# Nanobody recognition of a Campylobacter transferase

The target was a Campylobacter protein of the 4'-phosphopantetheinyl transferase superfamily. Its largely helical site combined phenylalanines and other nonpolar residues with charged side chains, mostly lysines.

Target sequence: MKVVLLKTLRYKPGLKIAFKRLDKKDKNRVKRSPNLLDNPNFIASRILKKQVRSKRVCISHKDGFCVLACSAKNLGVDVEALKDRDFDKFAQICFTDTEKEFLKNSCEKKLDFYKIFTTKEALIKCRNLTFADFKKVSFFDKGFIKTHFLKDDFMITLVLSTR

Starting nanobody: QVQLVETGGGLVQAGGSLRLSCAASGNTSRIFVTGWYRQAPGKQRELVAAIYIDGSIKYADSVQGRFTISRDNAKNAVYLQMNSLTPEDTAVYFCNANKLSRSRWMELYSYWGQGTQVTVSS

Here is the predicted structure of the unmutated complex.
């Protein structure tokens, strides 16, 4: 049985994390860049990290909204704010032919764009790939469980390998 | 913040060959695709060949088998080898690169070279 823990946190003014509560790696980062203690994404992500003990953690954040997922198996998570943009221009350059056709025929183009995009990003994380593989991975790739959540105008996508 | 410089254009007889070069400079990180477009007088600019960051390649049907795109990552250069040229290949050839912004995720920035004239005489 695959068990996935998913946690979210939206940064709000007044949230803080104390320097002394950071691990050694993050203490060194803050010493080099003290403004990190005021960074919404850093604060939210480190608060979430302290709530879990798992070694297999994937974090994504956008605009002060942070998502943490963990499991005993390889997984990927991605979060994006639902914003209007030229979806067809981006897809024409960066999506596979199958994904472009799916988007062209979509009745919910904005939502389907973000489902495709966040799935491709989550797949890259799940498979330990890089940005260079973005066009090659596909929303339609088999062998993965793909789950989409909407929260506070954010698309959250979780990908878990079925192996 | 990316500059593209084309070289290698010129006059060539039908059946001949040319090799175009596109050198990229500036902040070339996150370039997702680099390619060649061409525009003949009175026509729309059309894709000729593109090479993606993952190494995959796309050709226009009209040049398939005659043109070869290649990349040298050490030199930040992309090449177009054009063989078996015909007068219909006469055009201005433009190098194009599309880069993903790190600070504005999902924004594409498109960069163009100045163009280089290729003229194929019969």
């Amino acid at each position: 049985m695959k068990v996935v823990l998913l946690k979210t946190l939206r940064y709000k003014p007044g949230l803080k994390i104390a320097f002394k509560r950071l691990d050694k790696k993050d203490k060194n980062r803050v010493k080099r860049s003290p403004n990190l203690l005021d960074n919404p994404n850093f604060i939210a992500s480190r608060i979430l990290k302290k709530q879990v003990r798992s070694k297999r953690v994937c974090i994504s954040h956008k605009d002060g909204f942070c998502v943490l997922a963990c499991s005993a198996k390889n997984l990927g998570v991605d979060v994006e704010a639902l914003k209007d943009r030229d979806f067809d221009k981006f897809a024409q350059i960066c999506f596979t032919d199958t994904e472009k056709e799916f988007l062209k025929n979509s009745c919910e183009k904005k939502l389907d764009f973000y489902k495709i995009f966040t799935t491709k990003e989550a797949l890259i994380k799940c498979r330990n790939l890089t940005f260079a593989d973005f066009k090659k991975v596909s929303f339609f790739d088999k062998g993965f469980i793909k789950t989409h959540f909407l929260k506070d105008d954010f698309m959250i996508t979780l990908v878990l390998s079925t192996r | 913040q990316v500059q593209l410089v084309e070289t290698g254009g010129g006059l060539v007889q039908a059946g001949g060959s040319l090799r175009l070069s596109c050198a990229a400079s500036g902040n070339t990180s996150r370039i997702f695709v680099t390619g060649w477009y061409r525009q003949a007088p009175g026509k729309q600019r059309e894709l000729v060949a593109a090479i993606y960051i993952d190494g995959s390649i796309k050709y226009a049907d009209s040049v398939q088998g005659r043109f070869t795109i290649s990349r040298d990552n050490a030199k930040n250069a992309v090449y177009l080898q054009m063989n078996s040229l015909t007068p219909e290949d006469t055009a201005v050839y433009f190098c194009n690169a599309n880069k993903l912004s790190r600070s504005r995720w999902m924004e594409l920035y498109s960069y163009w070279g100045q163009g280089t004239q290729v003229t194929v005489s019969s």

All structures and binding outcomes here were predicted by computation, and none came from an assay. Numbering runs sequentially along each chain rather than by an antibody scheme. Each mutant was made by substituting binder residues in the running best.

## 1. p.Tyr52Leu and p.Asp54Glu

In CDR2, Tyr52 rested against target Lys135, and Asp54 against target Lys136. Predicted affinity for this mutant fell. No reliable binding pose emerged, and neither substitution could be blamed individually.

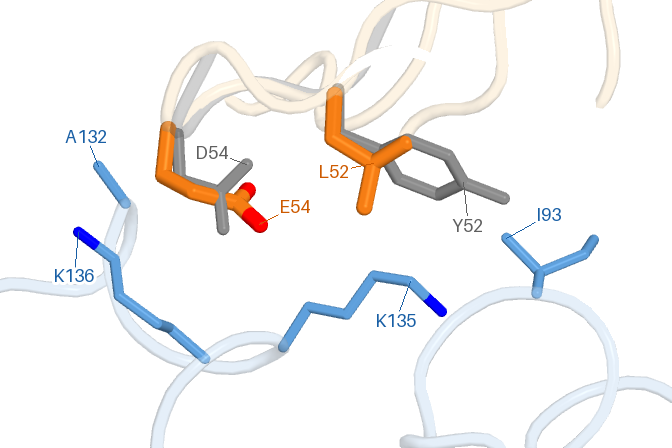
Substitutions p.Tyr52Leu and p.Asp54Glu, overlaid on the earlier pose, with old side chains gray, new ones orange and target residues, including Lys135 and Lys136, blue. Dashes in these pictures mark polar contacts in a single prediction; a bond that most other predictions lack is treated as absent in the text.

## 2. p.Tyr52Phe, p.Ile53Leu and p.Leu100Ile

Tyr52 touched target Lys135, Ile53 met target Phe131 and Ala132, and Leu100 in CDR3 lay against target Phe90 and Phe131. Had the binder taken on these substitutions, the expected result would have been weaker binding. The mutant could not be placed with confidence. All three changes were conservative, suggesting that side-chain shape, or the tyrosine hydroxyl, mattered.

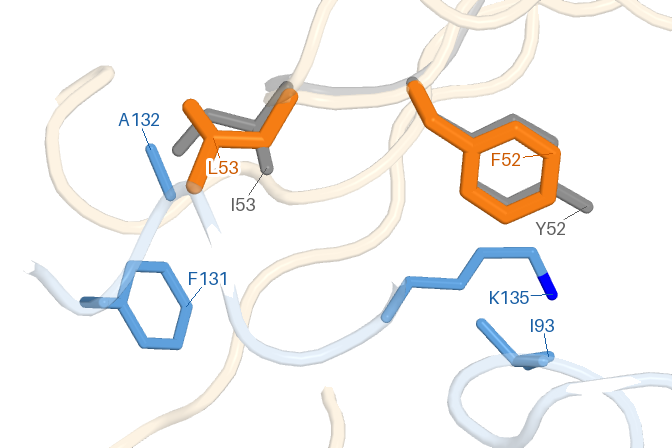
Substitutions p.Tyr52Phe and p.Ile53Leu, overlaid on the earlier pose near target Phe131, Ala132 and Lys135.

## 3. p.Tyr52Trp

Tyr52, the neighbor of target Lys135, was replaced alone. This mutant was predicted to bind the target far better than the starting design, and became the running best.

Trp52 kept the lysine contact and added a hydrogen bond to the backbone of target Ile93, although binder Phe32 lost touch with that isoleucine. The indole probably suited this position because it could donate to a backbone carbonyl while covering the lysine's hydrocarbon stem.

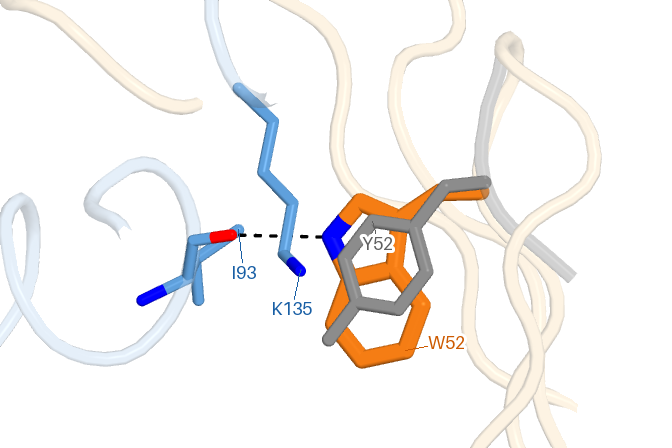
Substitution p.Tyr52Trp beside target Ile93 and Lys135.

## 4. p.Leu100Asp

Leu100 sat against target Phe90 and Phe131. Predicted affinity dropped sharply with aspartate in its place, and no dependable pose remained. The likely cause was the cost of stripping water from a carboxylate among nonpolar rings.

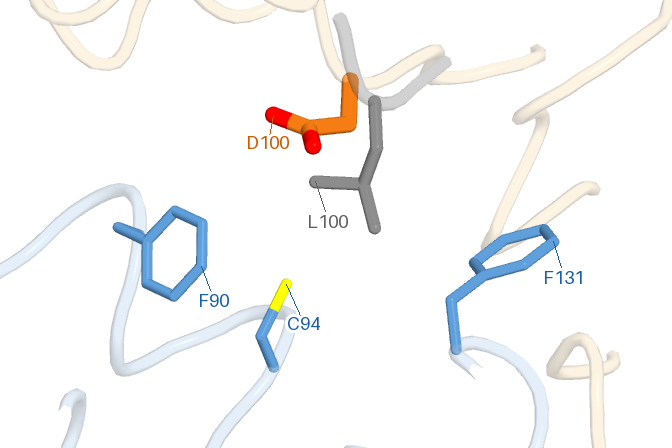
Substitution p.Leu100Asp, overlaid on the earlier pose near target Phe90, Cys94 and Phe131.

## 5. p.Arg30Gly, p.Trp52Asn and p.Arg102Phe

Arg30 in CDR1 leaned on target Phe131, Trp52 engaged target Ile93 and Lys135, and Arg102 in CDR3 had no consistent partner. Adopting these substitutions was predicted to weaken binding greatly. The pose became uncertain. Removal of the indole was a plausible cause, though inseparable from the other changes.

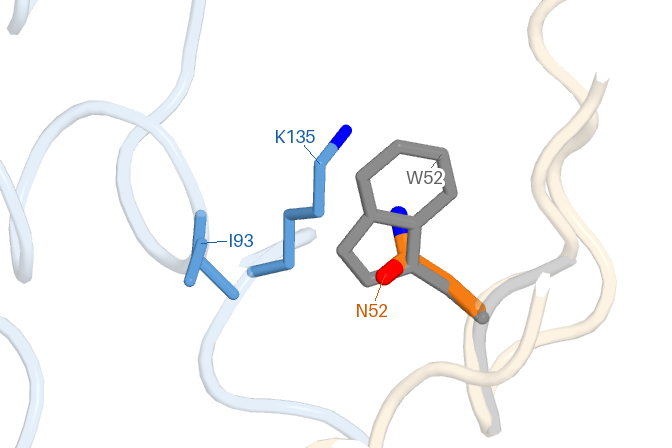
Substitution p.Trp52Asn, overlaid on the earlier pose near target Ile93 and Lys135.

## 6. p.Asn98Tyr and p.Leu100Phe

In CDR3, Asn98 only grazed target Ile93, while Leu100 contacted target Phe90 and Phe131. As modelled, this mutant bound better than the running best and replaced it.

Tyr98 settled against target Ile93, and Phe100 against target Phe90 and Cys94. Binder Phe32 parted from target Phe131, and binder Glu107 lost a salt bridge to target Arg85. Fuller nonpolar packing apparently outweighed those losses, although neither ring could be credited alone.

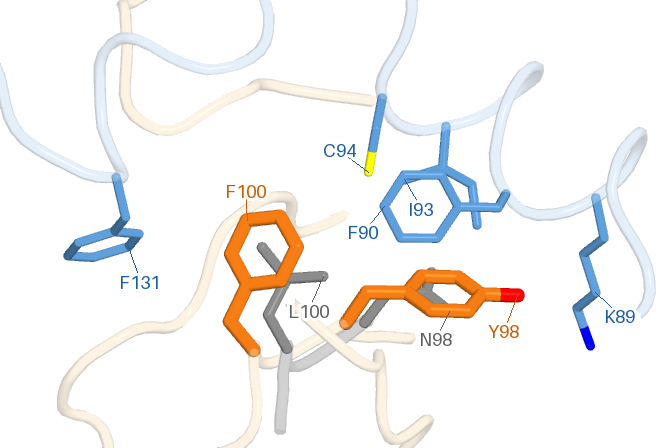
Substitutions p.Asn98Tyr and p.Leu100Phe beside target Phe90, Ile93 and Cys94.

## 7. p.Arg30Phe, p.Trp52Glu and p.Trp105Gln

Arg30 touched target Phe131, Trp52 met target Ile93 and Lys135, and Trp105 in CDR3 lay against target Lys62 and Glu80. Computed affinity fell steeply, and the mutant found no convincing pose. Charged glutamate cannot donate the indole's hydrogen bond, which may have contributed despite the nearby lysine.

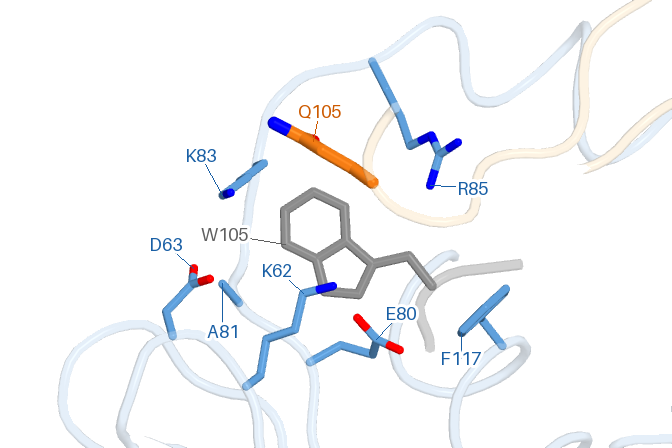
Substitution p.Trp105Gln, overlaid on the earlier pose near target Lys62 and Glu80.

## 8. p.Trp105Pro and p.Met106Leu

Trp105 contacted target Lys62 and Glu80, while Met106 reached target Phe117 and Phe134. With both substitutions, binding was expected to stay about the same, so the running best was retained.

Pro105 merely brushed target Glu80, Phe90 and Phe117. Leu106 nestled against target Glu80, Arg85, Phe113 and Phe117, and binder Phe100 gained contact with target Phe134. These gains may have offset the missing tryptophan.

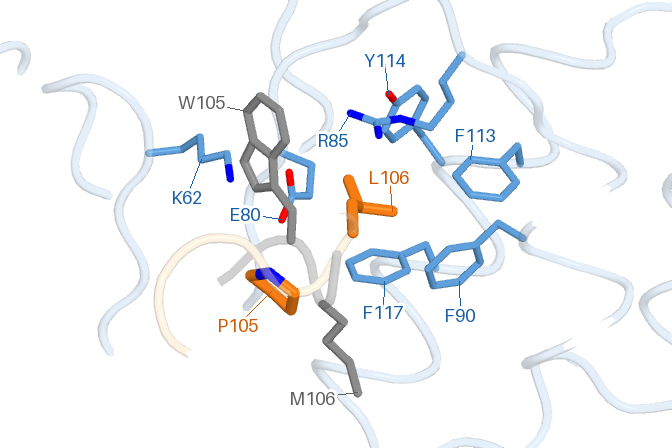
Substitutions p.Trp105Pro and p.Met106Leu among target Glu80, Arg85, Phe113 and Phe117.

## 9. p.Ile31Tyr and p.Asp54Val

Ile31 in CDR1 made glancing contact with target Phe131, and Asp54 adjoined target Lys136. The mutant was a far poorer predicted binder than the running best and lacked a trustworthy pose. Crowding by tyrosine or loss of an acid beside the lysine could have been responsible.

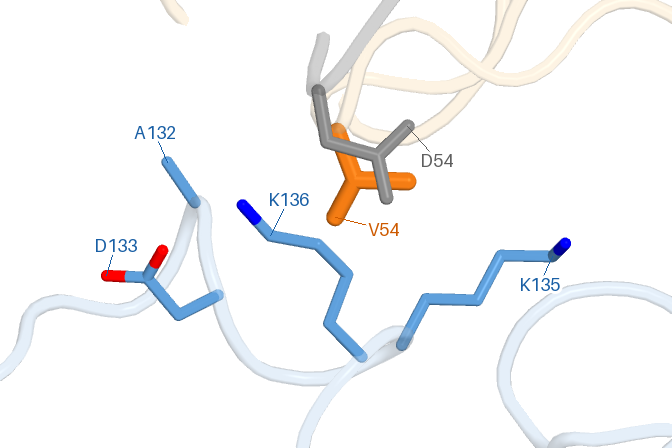
Substitution p.Asp54Val, overlaid on the earlier pose near target Lys135 and Lys136.

## 10. p.Ser56Gly, p.Phe100Tyr and p.Leu108His

Ser56 in CDR2 skimmed target Lys135. In CDR3, Phe100 and Leu108 both touched target Phe90 and Cys94, and Leu108 also met target Ile93. Predicted affinity declined greatly, with no secure pose. Polar groups probably suited this hydrophobic patch poorly, as p.Leu100Asp had suggested, although the glycine may also have mattered.

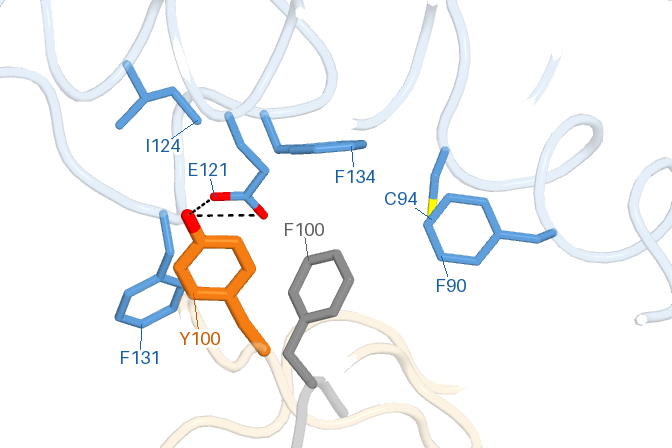
Substitution p.Phe100Tyr near target Phe90, Cys94, Phe131 and Phe134.

## 11. p.Phe32Tyr, p.Asp54Gly and p.Tyr98Phe

In the running best, Phe32 of CDR1 contacted target Ile93, Cys94, Phe134 and Lys135. Asp54 met target Lys136, and Tyr98 met target Ile93. Had these substitutions been adopted, the predicted loss of binding would have been large.

Tyr32 touched target Ile93, Cys94 and Phe131 and hydrogen-bonded to the backbone of target Lys135. The Gly54 backbone hydrogen-bonded to target Lys136, and Phe98 stayed on target Ile93. However, binder Arg30 and Ile53 lost target Phe131, and binder Leu108 lost target Cys94. The new hydrogen bonds seemingly could not repay the disturbed packing.

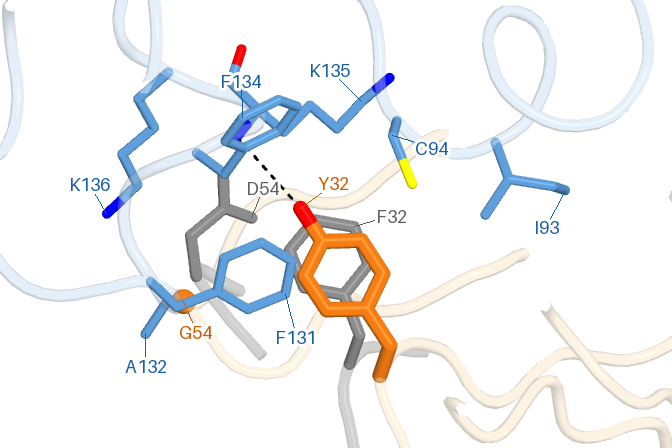
Substitutions p.Phe32Tyr and p.Asp54Gly beside target Phe131, Lys135 and Lys136.

## 12. p.Met106Leu

Met106, which touched target Phe117 and Phe134, was changed alone. The mutant was predicted to bind about as well as the running best and was not carried forward.

Leu106 contacted target Glu80, Arg85, Phe90, Phe113, Tyr114 and Phe117, while binder Asp54 lost target Lys136. The broader contacts did not explain the flat result; either hydrophobic side chain apparently sufficed.

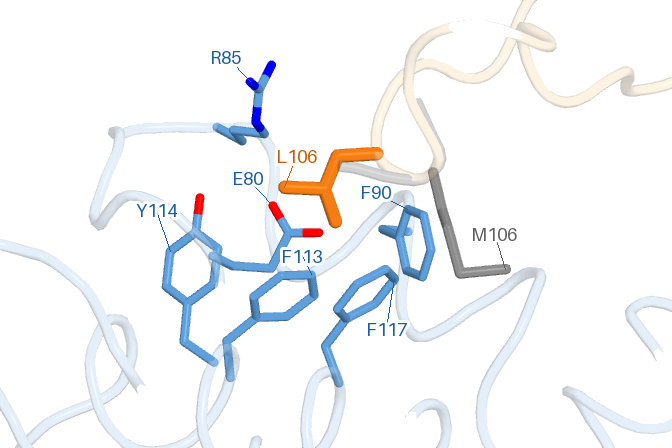
Substitution p.Met106Leu near target Phe113, Tyr114 and Phe117, with the old binder overlaid on the new pose.

## 13. p.Ser56Asn and p.Tyr98Asn

Ser56 lightly touched target Lys135, and Tyr98 rested on target Ile93. Modelled affinity dropped steeply. The pose shifted, Asn56 had no lasting contact, and Asn98 scarcely reached target Ile93. This suggested that the ring at 98 mattered alongside Phe100, although the change at 56 clouded the inference.

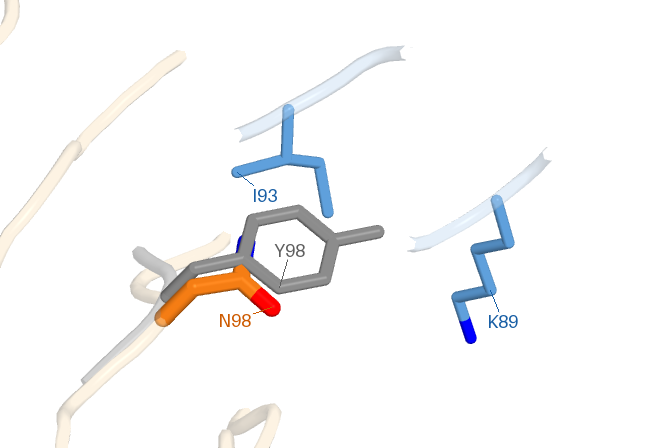
Substitution p.Tyr98Asn beside target Lys89 and Ile93.

## 14. p.Phe32Val and p.Asp54Glu

Phe32 lay among target Ile93, Cys94, Phe134 and Lys135, with Asp54 against target Lys136. Taking on this pair was expected to weaken binding. Glu54 preserved the lysine contact, but Val32 reached only target Phe131. Valine was probably too small to replace the ring, though an effect of glutamate could not be excluded.

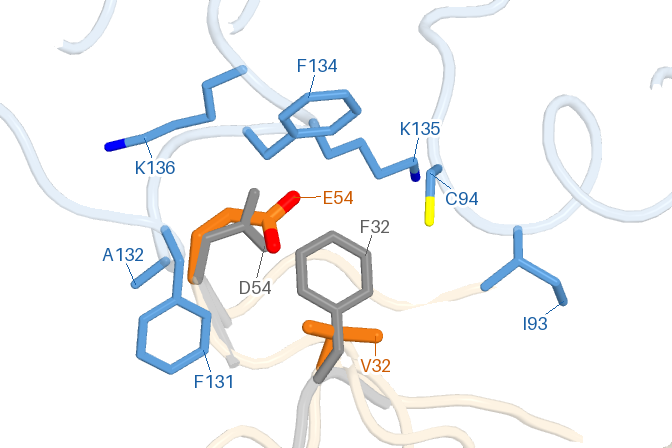
Substitutions p.Phe32Val and p.Asp54Glu near target Phe131, Phe134 and Lys136.

## 15. p.Arg104Asp, p.Trp105Pro and p.Met106Leu

Arg104 in CDR3 sat near the like charge of target Lys125. Trp105 touched target Lys62 and Glu80, and Met106 touched target Phe117 and Phe134. This mutant was predicted to bind the target better than the running best and succeeded it.

Asp104 formed a salt bridge with target Lys62, and Pro105 rested on target Phe117. Leu106 contacted target Glu80, Arg85, Phe90, Phe113, Tyr114 and Phe117, and its backbone hydrogen-bonded to that arginine. Because the other two substitutions had been neutral in mutant 8, the gain pointed to p.Arg104Asp in this setting, probably through exchanging repulsion for attraction.

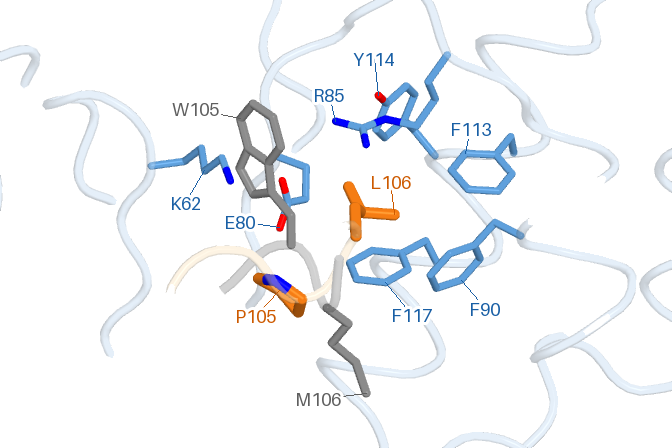
Substitutions p.Trp105Pro and p.Met106Leu beside target Lys62, Arg85 and Phe117.

## What the predictions favored

Mutant 15 was the best design overall, carrying p.Tyr52Trp, p.Asn98Tyr, p.Leu100Phe, p.Arg104Asp, p.Trp105Pro and p.Met106Leu. Its predicted binding was far better than that of the starting nanobody, and its interface was modelled with moderate confidence.

Final sequence: QVQLVETGGGLVQAGGSLRLSCAASGNTSRIFVTGWYRQAPGKQRELVAAIWIDGSIKYADSVQGRFTISRDNAKNAVYLQMNSLTPEDTAVYFCNAYKFSRSDPLELYSYWGQGTQVTVSS

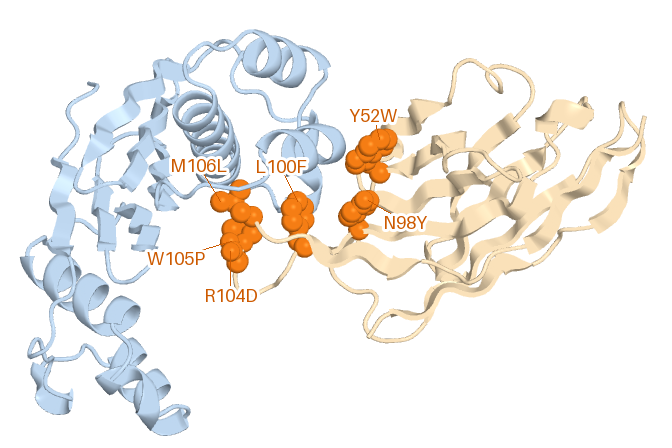
The final complex, with the target pale blue, the binder pale orange and side chains that differ from the start as orange spheres.

The predictions favored a hydrophobic core: aromatic rings at binder positions 32, 98 and 100, with Ile53 and Leu108, covering target Phe90, Ile93, Cys94, Phe131 and Phe134. The clearest single gain came from tryptophan at 52, which combined packing with a hydrogen bond to the target backbone. Aspartate was favored at 104, near target Lys62, when accompanied by Pro105 and Leu106, while 106 accepted either methionine or leucine.

Mutants fared worse in the predictions when they put charged or polar groups at 100 or 108, removed the rings at 32, 52 or 98, or replaced Asp54. Of these warnings, only aspartate at 100 was tested alone. New hydrogen bonds appeared worthwhile only where the nonpolar packing largely survived.